Client: The site I'm asking about has just one aromatic residue, a tyrosine, among strands rich in isoleucine. It belongs to the cell shape determination protein CcmA from unclassified Pelagibacteraceae, possibly a single domain of it.

The target sequence is: MSIFGNKEKEQNSSEEKFTFPHASEDQVNQSTLAQDIQIHGSVEAKDYINFDGSITGTIKAKTVNLGRSSYVKGSVTADQITVEGEVDGDIQGKDVYIKSSAKIKGTIRYSNIDIQDGSIINADLTIS

The starting nanobody is: QVQLQESGGGLVQPGGSLRLSCAASGSGIRILLMGWYRQTPGNQRELVATINNAGRTSYADSLKGRFTISRENAENTVYLQMNSLKPEDTAIYYCKYLLSSGTGRAYNYWGQGTQVTVSS

Co-folded model of the target and the binder:
Amino acid sequence: MSIFGNKEKEQNSSEEKFTFPHASEDQVNQSTLAQDIQIHGSVEAKDYINFDGSITGTIKAKTVNLGRSSYVKGSVTADQITVEGEVDGDIQGKDVYIKSSAKIKGTIRYSNIDIQDGSIINADLTIS
Amino acid sequence: QVQLQESGGGLVQPGGSLRLSCAASGSGIRILLMGWYRQTPGNQRELVATINNAGRTSYADSLKGRFTISRENAENTVYLQMNSLKPEDTAIYYCKYLLSSGTGRAYNYWGQGTQVTVSS
Repeated sequence: MSIFGNKEKEQNSSEEKFTFPHASEDQVNQSTLAQDIQIHGSVEAKDYINFDGSITGTIKAKTVNLGRSSYVKGSVTADQITVEGEVDGDIQGKDVYIKSSAKIKGTIRYSNIDIQDGSIINADLTIS
Repeated sequence: QVQLQESGGGLVQPGGSLRLSCAASGSGIRILLMGWYRQTPGNQRELVATINNAGRTSYADSLKGRFTISRENAENTVYLQMNSLKPEDTAIYYCKYLLSSGTGRAYNYWGQGTQVTVSS
């Protein structure tokens, strides 16, 4: 059962598919987890995760976007990672974008990194 | 008030070498990341090399093996050793430091740039 979530109704996608993804990419999946979600464990998707909740554990996808309300304790792994929220642990990505609202403790492993002014960085910056 | 001062640029023949330096001055400086970028007219600045606070380095793929970034531990100074220079290396070279303030917030600072010209 797919993004239609089930089809049942719900929310699952509070947004139906005709209003949500990029218009031309019918094979790109986006998983959105809103700010009221709390997870202990792992979240993995093939393509995109948009995360705004709280997790203790791991997040893995091709692209991970951590919104301003996000809190991650654990690890985030993706090819592209954008952080607007708070991470306590490890970030590992090829292209890592740290926005001015971000707060990071621990380690950031990257091939390329862009850090906006004003972010709070209490982390080791390690090229991987 | 943090200021960055690059030096070491100039005119050199193809195959030659130059060593750029960049010193950061100011009180209360805590350096998170240092790097060198370069820019040709009409183009955006491109990454050349970075070095983090633990001394780990990274280089643009096309420059691997010819350029070496290094730092002086206690002097807030970063260097770029450029060997086997080619005409396409001609550019303005900028240092960039990512610094942490006393509140833990990070800020980017750019030098004013130093010209490197490689021509016969």

Consultant: That tyrosine is the target's Tyr110, numbering each chain sequentially rather than by an antibody scheme. All structures and binding effects here are computed, not measured. Initially, the binder's CDR3 forms hydrogen bonds along the target's Ile115 to Ile121 stretch, while Asn52 in CDR2 bonds to the backbone of target Leu125. Each round is compared with the incumbent, the best design so far.

Client: The opening round changes Ser58 to Gly and Tyr59 to Val in CDR2. Does that improve binding?

Consultant: Yes, an improvement is predicted, and this becomes the incumbent. Ser58 rested against target Ile127, which Gly58 only grazes. Val59 also brushes Ile127, whereas Tyr59 had no lasting contact. Binder Thr50 gains a hydrogen bond to target Tyr110. Smaller residues may let this face settle closer, but neither substitution can be credited alone.

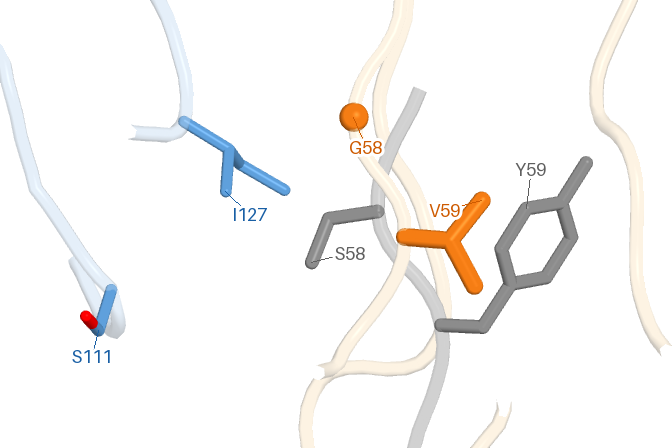
Ser58 to Gly and Tyr59 to Val near target Ser111 and Ile127, with old side chains gray, new ones orange and target residues blue. Only one of the repeated predictions is pictured each time, with dashes for its possible hydrogen bonds; the text goes by what most predictions agree on, which may be fewer bonds.

Client: How do Leu32 to Ile, Ala54 to Lys and Arg56 to Lys affect the favourability of binding?

Consultant: It goes up in the prediction, so all three are carried forward. In CDR1, Ile32 packs against target Ile121, which Leu32 only skimmed. In CDR2, Lys54 forms a salt bridge with target Asp124, where alanine made no steady contact. Position 56 gives up its own bridge to Asp124 and lies near the like-charged target Arg109, though it still leans on Thr126. Binder Asn52 also loses a hydrogen bond to Asp124. The gains apparently outweigh these costs.

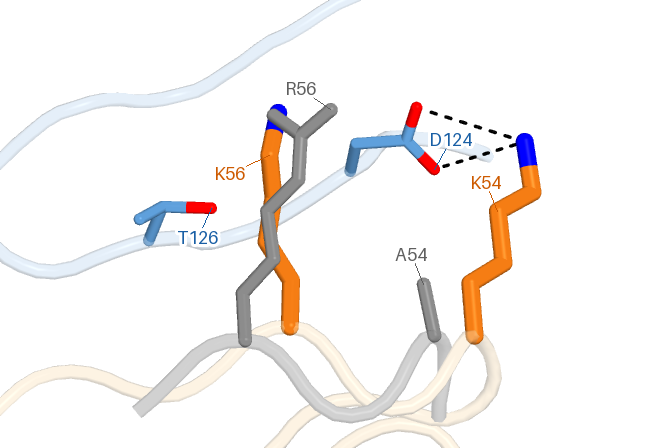
Arg56 to Lys and Ala54 to Lys, with target Asp124 and Thr126.

Client: Assess whether Gly58 to Ala with Tyr107 to Phe damages binding.

Consultant: It does; predicted binding suffers badly. In CDR3, Phe107 lies against target Asp117 as the tyrosine did. Ala58 presses on target Tyr110 and Ile127, but the binder's framework Leu47 loses both, and Lys56 leaves target Thr126. The added methyl may wedge the surfaces apart, though the missing hydroxyl could matter too.

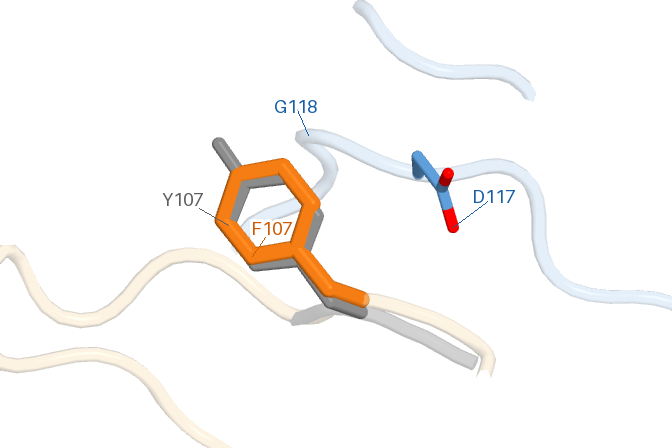
Tyr107 to Phe beside target Asp117 and Gly118.

Client: Judge Leu33 to Asp, Gly104 to Ser and Asn108 to Ile. Does binding drop?

Consultant: Yes, predicted binding drops sharply, and no reliable bound arrangement emerges. In the incumbent, Leu33 of CDR1 packs against target Leu125, Gly104 of CDR3 grazes Ser119 and Ile120, and Asn108 hydrogen-bonds to Asp117 and the Ile115 backbone. A charge beside a hydrophobic residue and the loss of an amide are both plausible causes.

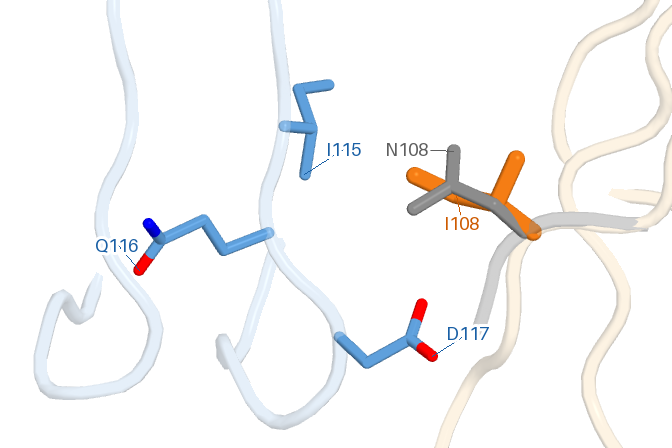
Asn108 to Ile, overlaid on the earlier design's pose, with target Ile115, Gln116 and Asp117.

Client: Is Gly58 to His, by itself, an improvement?

Consultant: No, the prediction is a regression. Histidine makes fuller contact with target Ile127 than glycine, but binder Leu47 loses Tyr110 and Ile127, and Thr50 loses its hydrogen bond to Tyr110. I infer that bulk here costs the neighbours more than it contributes.

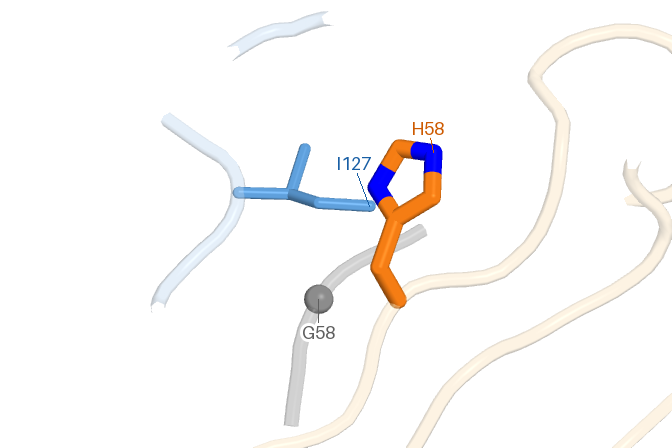
Gly58 to His next to target Ile127.

Client: What does Ala106 to Gln, in CDR3, do to the favourability of binding?

Consultant: It goes down steeply in the model. Glutamine keeps alanine's backbone hydrogen bonds with target Gly118 and Ser119, adds packing against Ile120 and Ile121, and bonds to the Ile121 backbone. Those contacts don't explain the loss, a reminder that touching more need not mean fitting better.

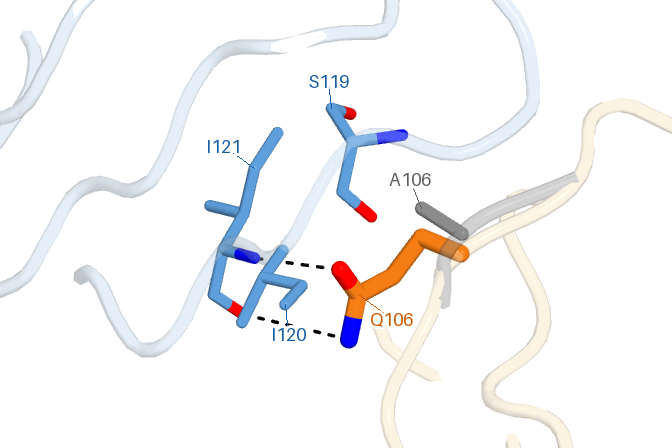
Ala106 to Gln with target Ser119, Ile120 and Ile121.

Client: Do Leu33 to Arg, Lys54 to Arg and Arg105 to Lys harm binding?

Consultant: They do; predicted binding is far weaker, with no trustworthy placement of the binder. Previously, Leu33 met target Leu125, Lys54 paired with Asp124, and Arg105 lay against Gly118, bonding to its backbone. The lysine and arginine swaps preserve charge, so a charge at hydrophobic position 33 is my main suspect, though it isn't isolated.

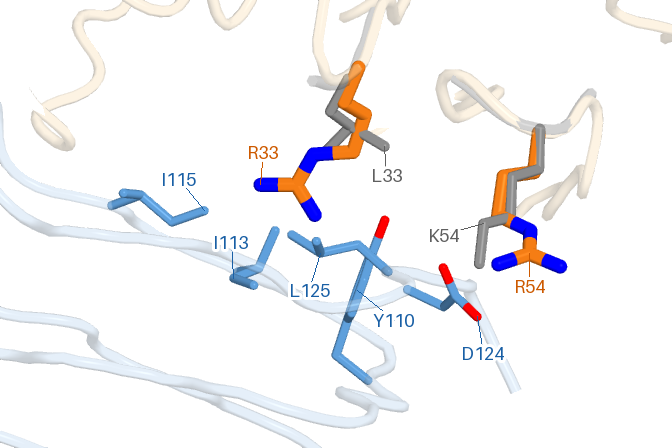
Leu33 to Arg and Lys54 to Arg, overlaid on the earlier design's pose, with target Tyr110, Ile113, Ile115, Asp124 and Leu125.

Client: Does binding drop with Val59 to Ile?

Consultant: Yes, it is predicted to drop. Both residues only brush target Ile127, so the extra carbon buys no evident packing. The contacts leave the decline unexplained.

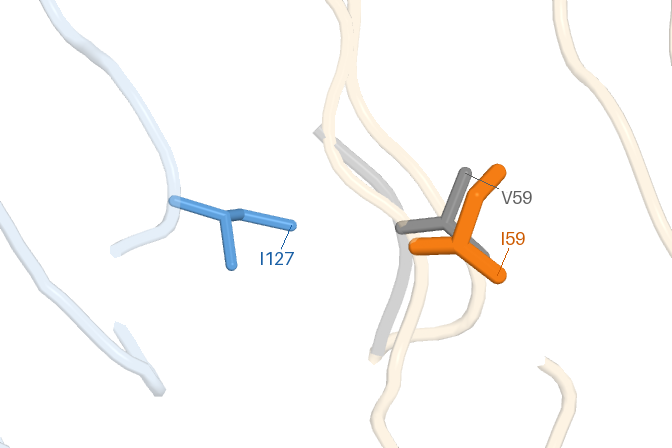
Val59 to Ile near target Ile127.

Client: Does Arg30 to Gly with Gly58 to Ala represent an improvement?

Consultant: No, a predicted regression. Position 30, in CDR1, has no steady target contact either way. Ala58 again meets target Tyr110 and Ile127 while binder Leu47 loses them. That recurrence suggests crowding at 58, although glycine at 30 might also loosen its loop.

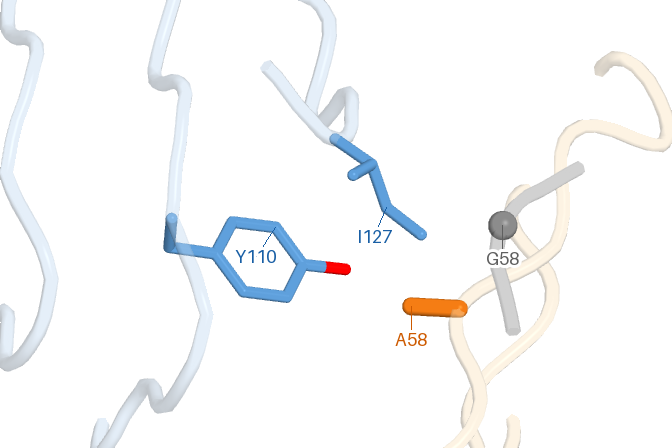
Gly58 to Ala with target Tyr110 and Ile127.

Client: How does Asn108 to Leu alone affect the favourability of binding?

Consultant: The computed favourability falls a long way, and the complex has no dependable pose. Leucine is similar in size but lacks the amide for side-chain hydrogen bonding at target Ile115 and Asp117. That polar anchor probably matters greatly, which also fits the earlier variant containing Ile108.

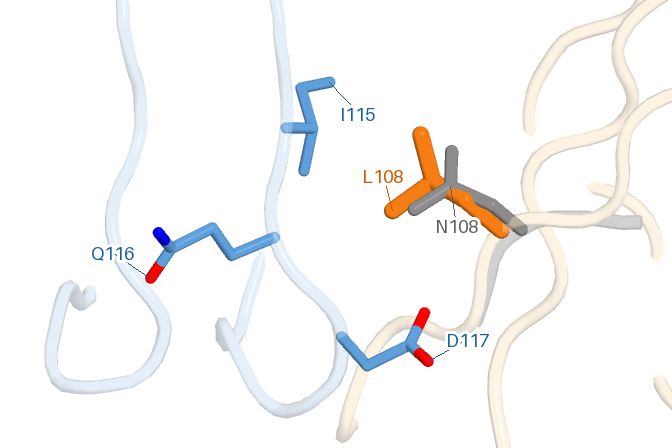
Asn108 to Leu with target Ile115, Gln116 and Asp117.

Client: Assess whether Gly104 to Arg with Ala106 to Phe damages binding.

Consultant: It does, severely, in the prediction, and no convincing complex forms. Gly104 had skimmed target Ser119 and Ile120, while Ala106 paired backbone to backbone with Gly118 and Ser119. Large side chains may obstruct so close an approach, but their effects can't be separated.

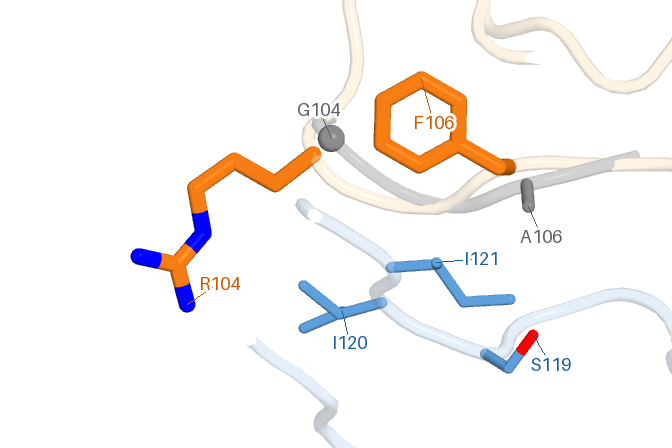
Ala106 to Phe and Gly104 to Arg with target Ser119, Ile120 and Ile121.

Client: Judge Ile32 to Tyr, Leu33 to Trp and Thr50 to Ile. Is there a drop?

Consultant: Yes, a large predicted one, with the binder's position left uncertain. Ile32 and Leu33 had packed against target Ile121 and Leu125, and Thr50 had touched Ile127 and hydrogen-bonded to Tyr110. The rings may be too bulky, and isoleucine lacks threonine's hydroxyl; any of these could contribute.

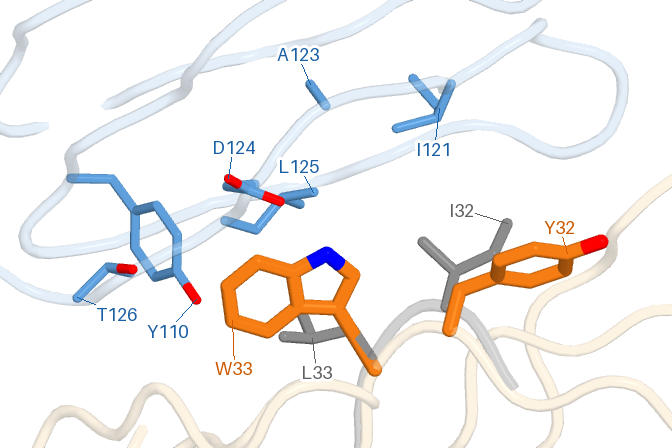
Ile32 to Tyr and Leu33 to Trp, overlaid on the earlier design's pose, with target Tyr110, Ile121, Asp124 and Leu125.

Client: Do Gly58 to Thr, Ala106 to Tyr and Tyr107 to Phe improve binding?

Consultant: No, they bring a major predicted regression and no credible pose. The original residues grazed target Ile127, paired with the Gly118 and Ser119 backbone, and rested on Asp117, respectively. Enlarging 58 or 106 has each been unfavourable alone, so either could be responsible, and Phe107 remains untested separately.

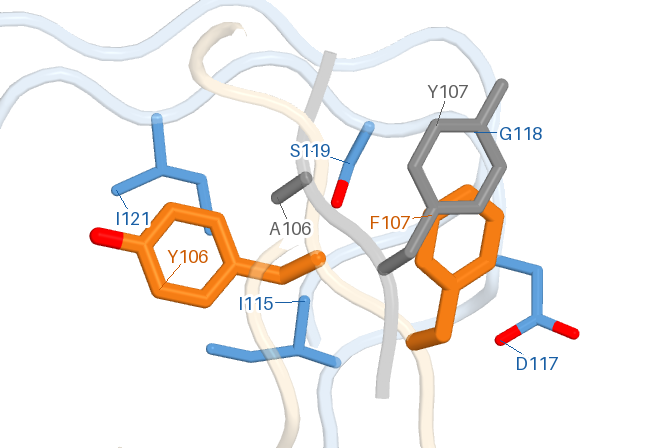
Ala106 to Tyr and Tyr107 to Phe with target Ile115, Asp117, Gly118, Ser119 and Ile121.

Client: How is the favourability of binding affected by Thr57 to Pro, in CDR2?

Consultant: It goes up in the model, making this the new incumbent. Threonine lightly touched target Thr126, and proline has no steady contact, so contacts don't account for the gain. Proline restricts the backbone and may hold CDR2 in a useful shape.

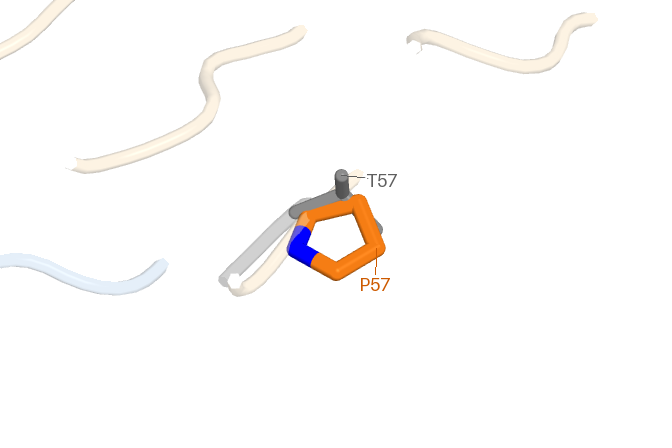
Thr57 to Pro, with no target residue close enough to be drawn.

Client: Do Leu33 to Tyr and Tyr107 to Arg damage binding?

Consultant: They do; predicted binding suffers, and the incumbent stays. Tyr33 still packs against target Leu125, and Arg107 against Asp117, with no salt bridge appearing despite the opposite charges. These similar contacts don't reveal which substitution is costly.

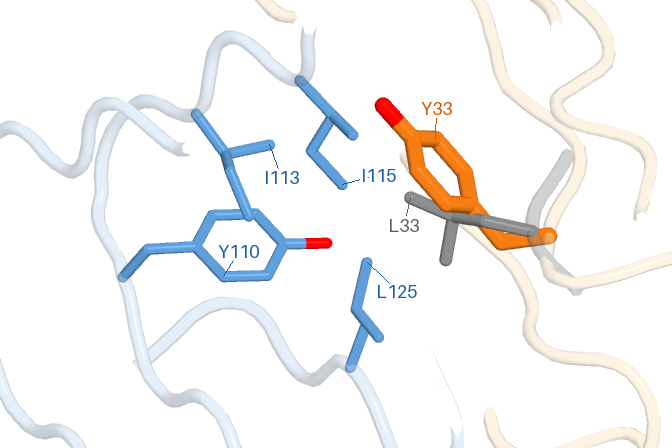
Leu33 to Tyr with target Tyr110, Ile113, Ile115 and Leu125.

Client: Which design comes out best overall?

Consultant: The one carrying Ile32, Lys54, Lys56, Pro57, Gly58 and Val59. It is predicted to bind far better than the start, with a confidently modelled interface.

Its sequence is: QVQLQESGGGLVQPGGSLRLSCAASGSGIRIILMGWYRQTPGNQRELVATINNKGKPGVADSLKGRFTISRENAENTVYLQMNSLKPEDTAIYYCKYLLSSGTGRAYNYWGQGTQVTVSS

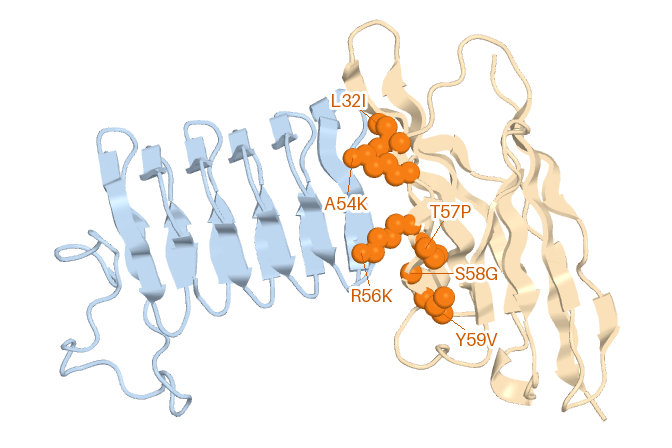
The final complex, with the target pale blue, the binder pale orange and side chains that differ from the start as orange spheres.

Client: So what does this target want from a binder?

Consultant: The predictions favour a close, polar fit in CDR3: Asn108 bonding to target Ile115 and Asp117, a small Ala106 pairing with the Gly118 and Ser119 backbone, and Arg105 and Tyr107 alongside. They favour aliphatic packing from binder Ile32, Leu33 and Leu98 against target Ile121, Leu125 and Ile115. In CDR2, the best design has Asn52 bonding to the Leu125 backbone, Lys54 pairing with Asp124, proline at 57 and valine at 59. Glycine at 58 appears to leave room for binder Leu47 and Thr50 to reach target Tyr110.

The clearest things to avoid, judging by single substitutions, are leucine at 108, glutamine at 106, histidine at 58 and isoleucine at 59. Charged or aromatic residues at 33 also look unfavourable, though that evidence comes only from combined changes.